The starting design is a minibinder of 63 residues directed at the HTH-type transcriptional regulator SarZ.

Target sequence: MLRIPNIRFLNYINTESKFNIMETNKGIKMVLDILKTLFELKNSLIGQTSKQVHKHNINRSEFITLISICDNEKKSMTELCSDVDLKLGSLTTLIDNLVKKGYAKREFDKKDRRKVLVGLTIKGKNFIKIISKSFEDNSLRKIEKLSVRENKDFFEAINILKKMTEKLKGKD

Starting binder sequence: MSSDLSDDEVAELILRLIKSGQFLSYVLSADEERLEKIAKRLGFKNAKELRKYVRNFFKFMFS

Backbone model:
């Protein structure tokens, strides 16, 4: 199970480094700066998208569940458990809530009537479209503020980061 | 369903979806046959890998 620190935790670490600076080295500071920069870049590109999710009264676990349902075919509860890495009981509660809110629906499998399939309602599909559009519009707006040269430098920097990431993964 | 889109038609579809803000939702919902051509053009192994990439991106959005 992967956990990513929130911004409050990262700010705390940076503050403690200031108070204990006697033995801080360039390597430790570089790692902290990398993580902070990547976190800030992510939040900048995401923009108000999480606020839009909250406006629809959808929490994080419910949103992840909706994204995992969102495809051309309905999914069984077993497939969804695997996709979201949740126990069946926890997933059942999330699906119940999404059904009550009108975002998801349960159906019987045409080929095996004992299997329950989960799909999106029209409201659920529209919600995913709204959230996707919010992110894409925000990201395009921010990229459009960069000059042609700045965009070129930004994409080159991303390419370098991708190469370094692959190098670091291979040294495990 | 037959694969009747040319490379130029796939490029135009991608551009239209991006301009309308519907690219990510299309990747999540489109049938695999149509998505295969988009995935290959974007450098993904197959439609399933592109869809998984976008799904993981949305999961990352709330991390």

The binder sits on the target mainly through its second and fourth helices. On helix 2, L24 lies against target F135 and E136, and L28 against target I67 and C70. On helix 4, F58, M61 and F62 cover a largely nonpolar surface that includes target I46, V53, F63 and I67. The binder's backbone also forms hydrogen bonds with target K42, R60, K133 and E136.

All structures and binding changes here are computed, and none is measured in the lab. Each variant is compared with the parent sequence, meaning the best design up to that point.

## Variant 1: positions 23 and 63

Owing to F to N at position 23 and S to W at position 63, the complex is predicted to weaken sharply. In the parent, the backbones of binder F23 and S63 hydrogen-bond to target E136 and K42, respectively. The variant has no reliable placement on the target, so its contacts cannot explain the loss. Both mutations are discarded.

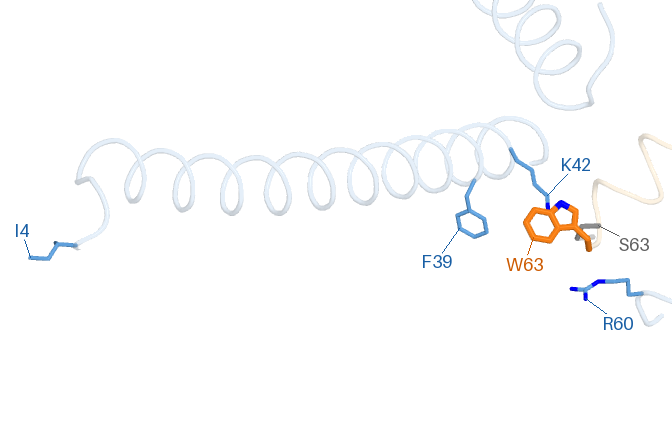
S to W at binder position 63 near target K42 and R60, with the old side chain gray, the new one orange and target residues blue. In every panel, a dashed line is a polar contact in that particular model; the text follows the consensus of the predictions, so the two can differ.

## Variant 2: positions 24 and 28

The variant with L to V at position 24 and L to Y at position 28 is a weaker predicted binder than its parent. Binder V24 keeps the backbone bond to target E136 but lies against S132 instead of F135, perhaps for lack of reach. Binder Y28 hydrogen-bonds to the backbone of target I67 but stops packing against C70. Neither mutation is kept.

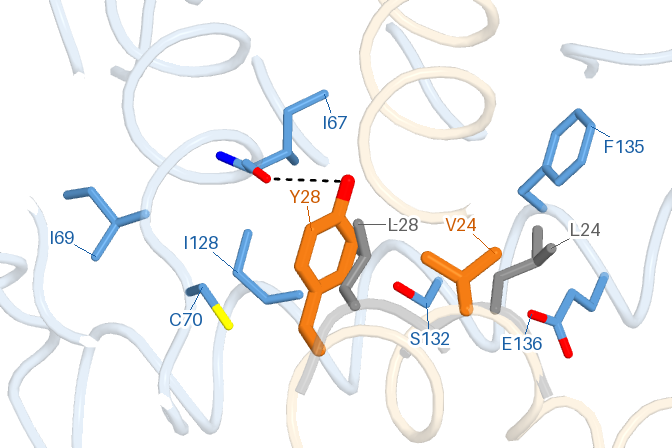
L to V at position 24 and L to Y at position 28, with target I67, C70, S132 and F135.

## Variant 3: positions 59 and 63

Given K to N at position 59 and S to G at position 63, predicted binding drops. Binder N59 rests on target I64 just as lysine does, while G63 gives up the backbone bond to target K42 and only grazes R60. Flexible glycine may loosen the end of the chain, though the asparagine could also contribute. The parent stands.

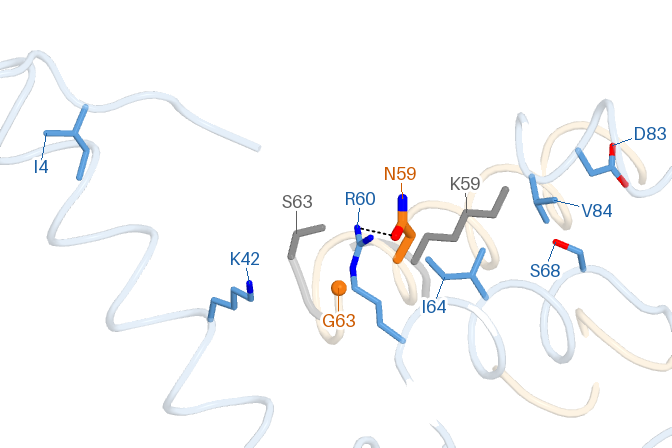
K to N at position 59 and S to G at position 63, with target K42, R60 and I64.

## Variant 4: positions 24 and 58

Predicted binding after L to D at position 24 and F to I at position 58 is greatly reduced, and no dependable pose emerges. In the parent, binder L24 covers target F135, and binder F58 spans target F63, I67 and S132. An aspartate near target E136 could be repelled, and isoleucine may not fill the ring's place. Both mutations are dropped.

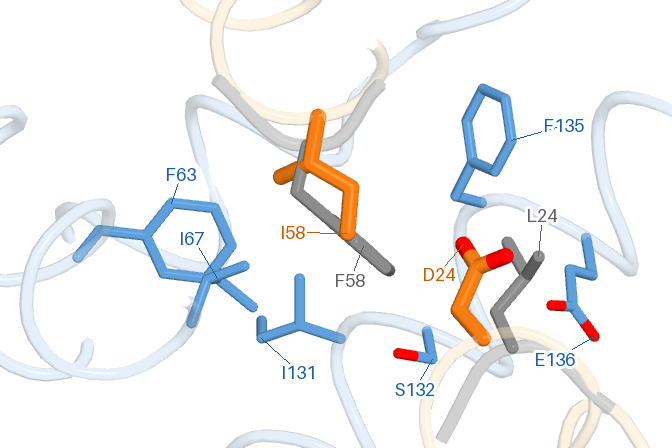
L to D at position 24 and F to I at position 58, with target F63, I67, F135 and E136.

## Variant 5: positions 29 and 62

With S to L at position 29 and F to I at position 62, the binder's predicted hold tightens. Binder S29 only brushes the target, whereas L29 packs against target C70, K125, I128 and K129. Lysine has a long hydrocarbon stem, so this patch can suit leucine despite its charges.

Binder I62 stays on target R60 and F63 but here loses packing on S50 and V53 and the backbone bond to R60. Leucine therefore looks the likelier source of the gain, although neither mutation is tested alone. This variant becomes the parent sequence.

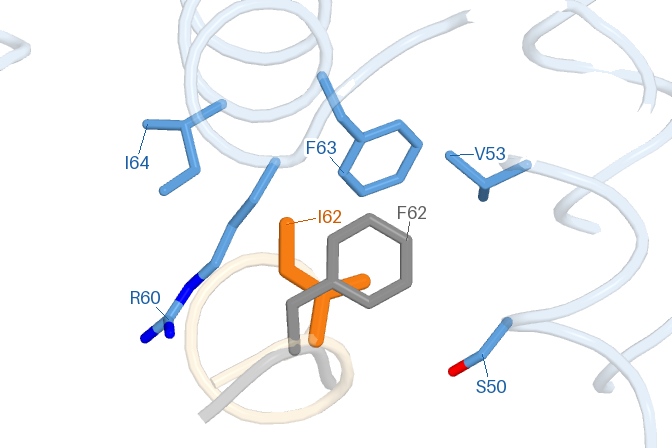
F to I at position 62, with target S50, V53, R60, F63 and I64.

## Variant 6: positions 23 and 24

As long as it carries F to Y at position 23 and L to K at position 24, the binder is expected to fall far short of its parent. Both parent residues bond to target E136 through their backbones, but the variant finds no trustworthy pose. Lysine might seem a good partner for that glutamate, yet it may be a poor cover for target F135. Neither mutation is retained.

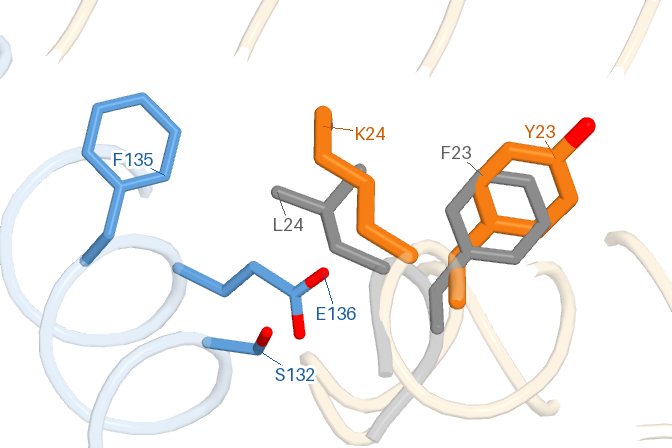
F to Y at position 23 and L to K at position 24, with target S132, F135 and E136.

## Variant 7: positions 23 and 55

Owing to F to L at position 23 and R to K at position 55, the modelled complex strengthens. Binder L23 preserves the backbone bond to target E136. Like R55 in the current parent, binder K55 packs on target I67 and forms a salt bridge with D71, close to the like-charged K75. Its hydrogen bond, however, goes to the backbone of target S68 instead of I67.

These small shifts do not clearly explain the gain. Both mutations join the parent sequence.

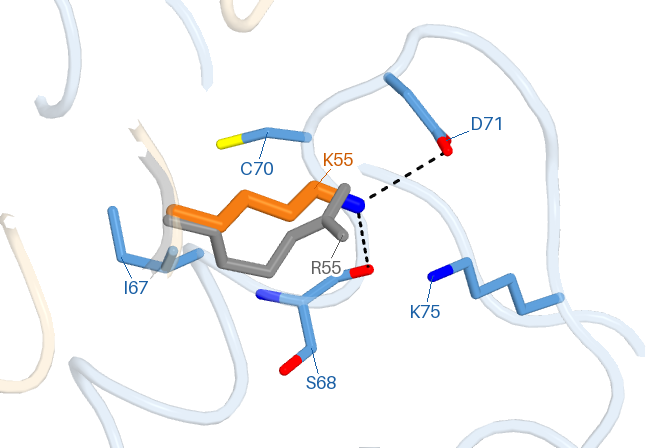
R to K at position 55, with target I67, S68, D71 and K75.

## Variant 8: positions 23 and 24

The variant with L to Q at position 23 and L to I at position 24 is predicted to be a much weaker binder. Binder I24 retains leucine's contacts and adds target S132, but Q23 loses the backbone bond to target E136. Farther away, binder S20 releases target K133 and binder F60 releases target K42, suggesting a wider disturbance. The parent is unchanged.

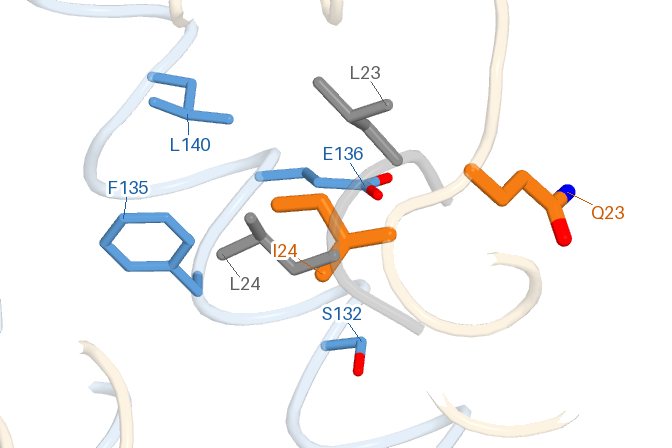
L to Q at position 23 and L to I at position 24, with target S132, F135, E136 and L140.

## Variant 9: positions 28 and 60

Given L to Y at position 28 and F to W at position 60, computed binding falls steeply. Binder W60 meets target K42 as before. Binder Y28 hydrogen-bonds to the target backbone at L66, I67 and I69, but loses leucine's packing on C70 and backbone bond with D71. Binder L29 also leaves target C70. As in variant 2, tyrosine may be too bulky here. Both mutations are set aside.

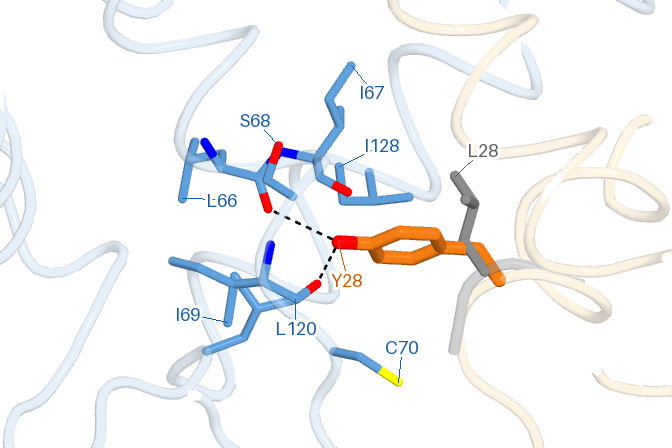
L to Y at position 28, with target L66, I67, I69, C70, L120 and I128.

## Variant 10: positions 29 and 60

Modelled binding after L to P at position 29 and F to L at position 60 is severely reduced, with no convincing pose. Proline lacks a backbone NH and could distort helix 2 where binder L29 meets target C70, K125 and K129. Removing the binder's F60 ring from target K42 may matter too. The parent stays.

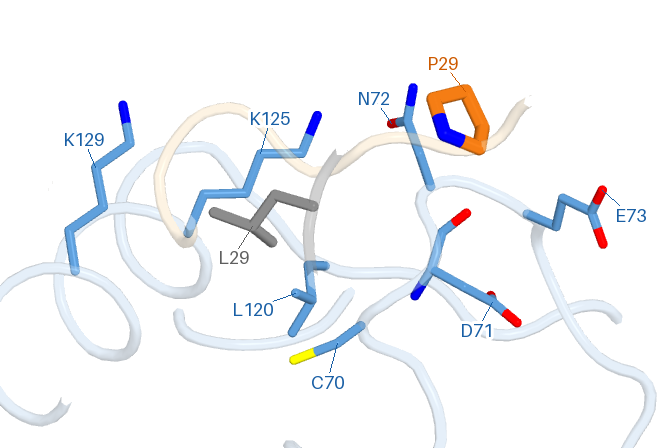
L to P at position 29, laid onto the earlier design's pose, with target C70, K125 and K129.

## Variant 11: positions 22 and 31

With Q to R at position 22 and D to P at position 31, the predicted hold is essentially unchanged. Binder R22, like glutamine, only skims target E136 and forms no salt bridge. Binder P31 touches target N72, where aspartate has no steady contact, and its loop location probably makes proline easier to accommodate. Neither mutation is adopted.

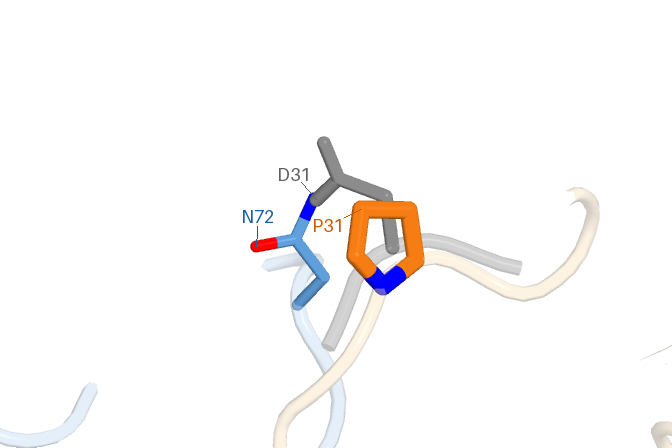
D to P at position 31, with target N72.

## Variant 12: positions 23 and 58

As long as L to Q at position 23 and F to I at position 58 are included, the binder is expected to trail its parent badly. No reliable pose shows what becomes of the bond from binder L23 to target E136, or of binder F58's packing on target F63 and I67. Each mutation has already appeared in a large predicted loss, so both are suspect, and both are discarded.

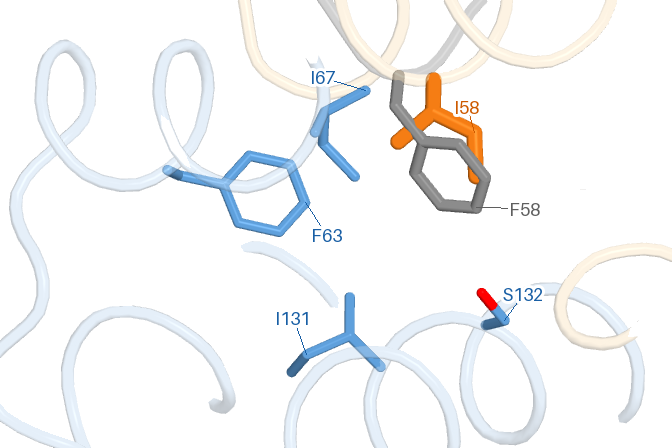
F to I at position 58, with target F63, I67, I131 and S132.

## Variant 13: positions 23 and 58

Owing to L to F at position 23 and F to M at position 58, the modelled complex is about as stable as before. Binder F23 restores the starting residue and keeps the backbone bond to target E136. Binder M58 holds target I67 but loses F63 and S132, while new contacts from binder K59 to target I67 and S68 may compensate. Flexible methionine may adapt more readily than branched isoleucine. The parent is retained.

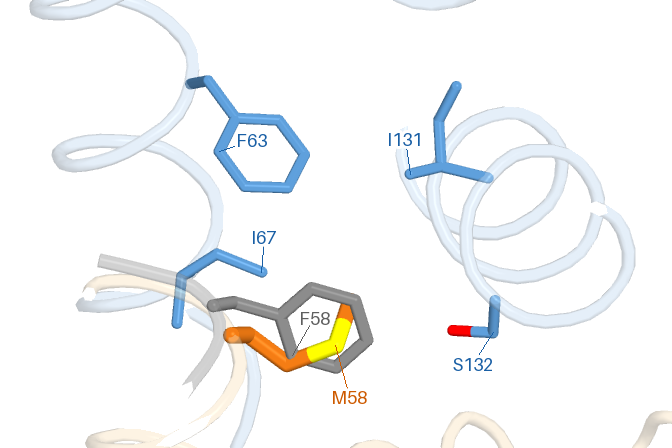
F to M at position 58, with target F63, I67, I131 and S132.

## Variant 14: positions 25 and 62

The variant with S to G at position 25 and I to M at position 62 is predicted to bind about as well as its parent. Binder G25 trades packing on target K129 for a backbone bond to S132. Binder M62 covers target S50, V53, R60 and F63, as I62 does in the current parent, and exchanges contact with I64 for a backbone bond to R60. The site seems to accept several nonpolar shapes, but the parent stands.

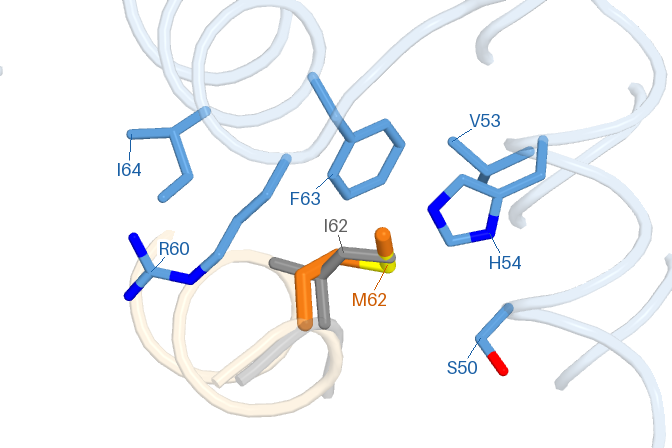
I to M at position 62, with target S50, V53, R60, F63 and I64.

## Variant 15: positions 17 and 51

Given L to H at position 17 and R to Y at position 51, predicted binding drops sharply. Binder position 17 hardly meets the target with either residue. Binder Y51 lies on target C70 instead of D71, and binder K55 loses its bond to target S68. Removing a positive charge near target D71 may be costly, or histidine may unsettle the binder's own fold. Neither mutation is kept.

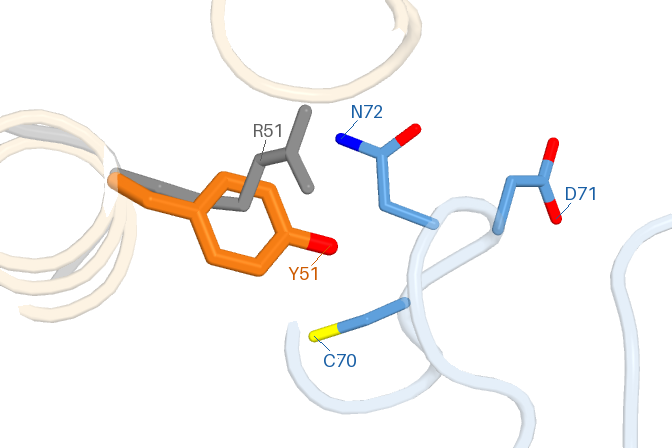
R to Y at position 51, with target C70, D71 and N72.

## Variant 16: positions 24 and 55

Computed binding after L to Y at position 24 and K to V at position 55 is reduced. Binder Y24 reproduces leucine's contacts with target F135 and E136. Binder V55 still touches target I67, but has no charged tip for the salt bridge to D71 or the bond to S68. That is a plausible cause, though tyrosine's role cannot be separated. Both mutations are dropped.

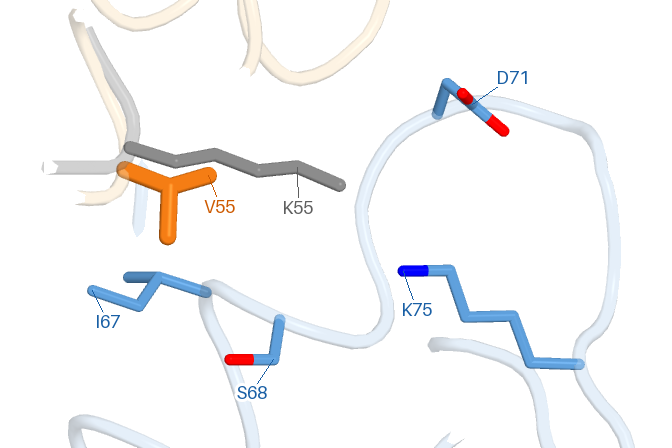
K to V at position 55, with target I67, S68, D71 and K75.

## Variant 17: positions 59 and 62

With K to L at position 59 and I to N at position 62, the predicted hold loosens. Binder L59 keeps target I64 and adds I67. Binder N62 gains a backbone bond to target R60, but its packing shrinks to target F63, leaving S50, V53 and I64. A short polar side chain probably covers this surface poorly. The parent remains.

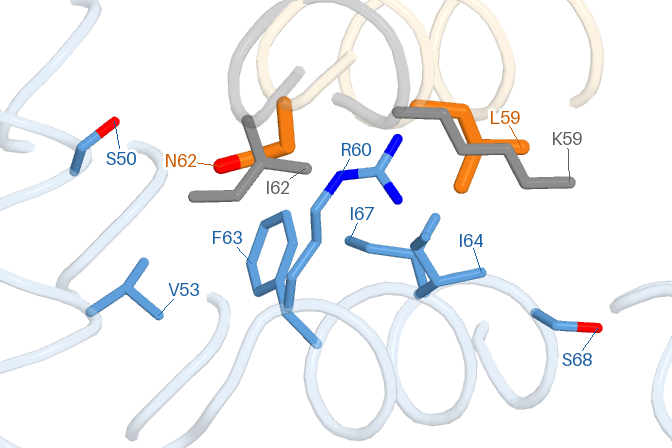
K to L at position 59 and I to N at position 62, with target V53, R60, F63, I64 and I67.

## Variant 18: positions 18 and 25

As long as it carries I to S at position 18 and S to G at position 25, the binder is expected to track its parent closely. In this parent, binder I18 only grazes target E136 and L140, and serine does likewise. Binder G25 again gives up target K129, suggesting that this contact is dispensable. Neither mutation is carried forward.

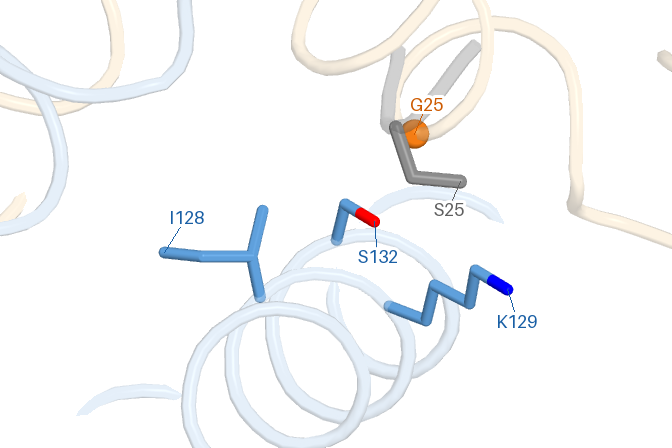
S to G at position 25, with target I128, K129 and S132.

## The resulting design

The best design overall is variant 7, which carries F to L at position 23, S to L at position 29, R to K at position 55 and F to I at position 62. It is predicted to bind far better than the starting design, with a confidently modelled interface.

Final binder sequence: MSSDLSDDEVAELILRLIKSGQLLSYVLLADEERLEKIAKRLGFKNAKELRKYVKNFFKFMIS

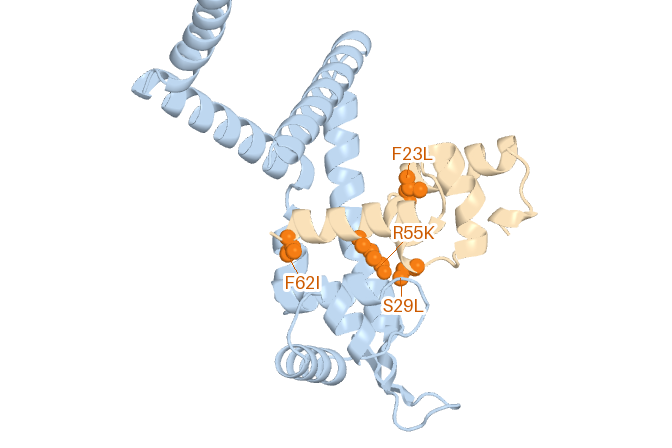
The final complex, with the target pale blue, the binder pale orange and side chains that differ from the start as orange spheres.

## What SarZ wants from a binder

Because the mutations come in pairs, preferences at single positions are inferences. On binder helix 2, the predictions favor leucine at position 24 against target F135, at 28 against target C70 and I128, and at 29 against target C70, K125 and K129. Binder position 23 bonds to target E136 through its backbone, yet does best with leucine or phenylalanine.

On binder helix 4, they favor phenylalanine or methionine at position 58 over target I67, and a sizeable nonpolar residue at 62 over target V53 and F63. Positive side chains at binder positions 51 and 55 suit target D71. The binder's F60 and S63 are worth keeping beside target K42, while positions 18, 22, 25 and 31 appear more forgiving.

The predictions argue against polar residues at binder position 23, replacing L24 (especially with a charge), tyrosine at 28, proline at 29, isoleucine at 58 and asparagine at 62. Overall, they favor well-fitted nonpolar side chains on both helices, with backbone bonds to target K42 and E136 and a salt bridge to target D71 preserved.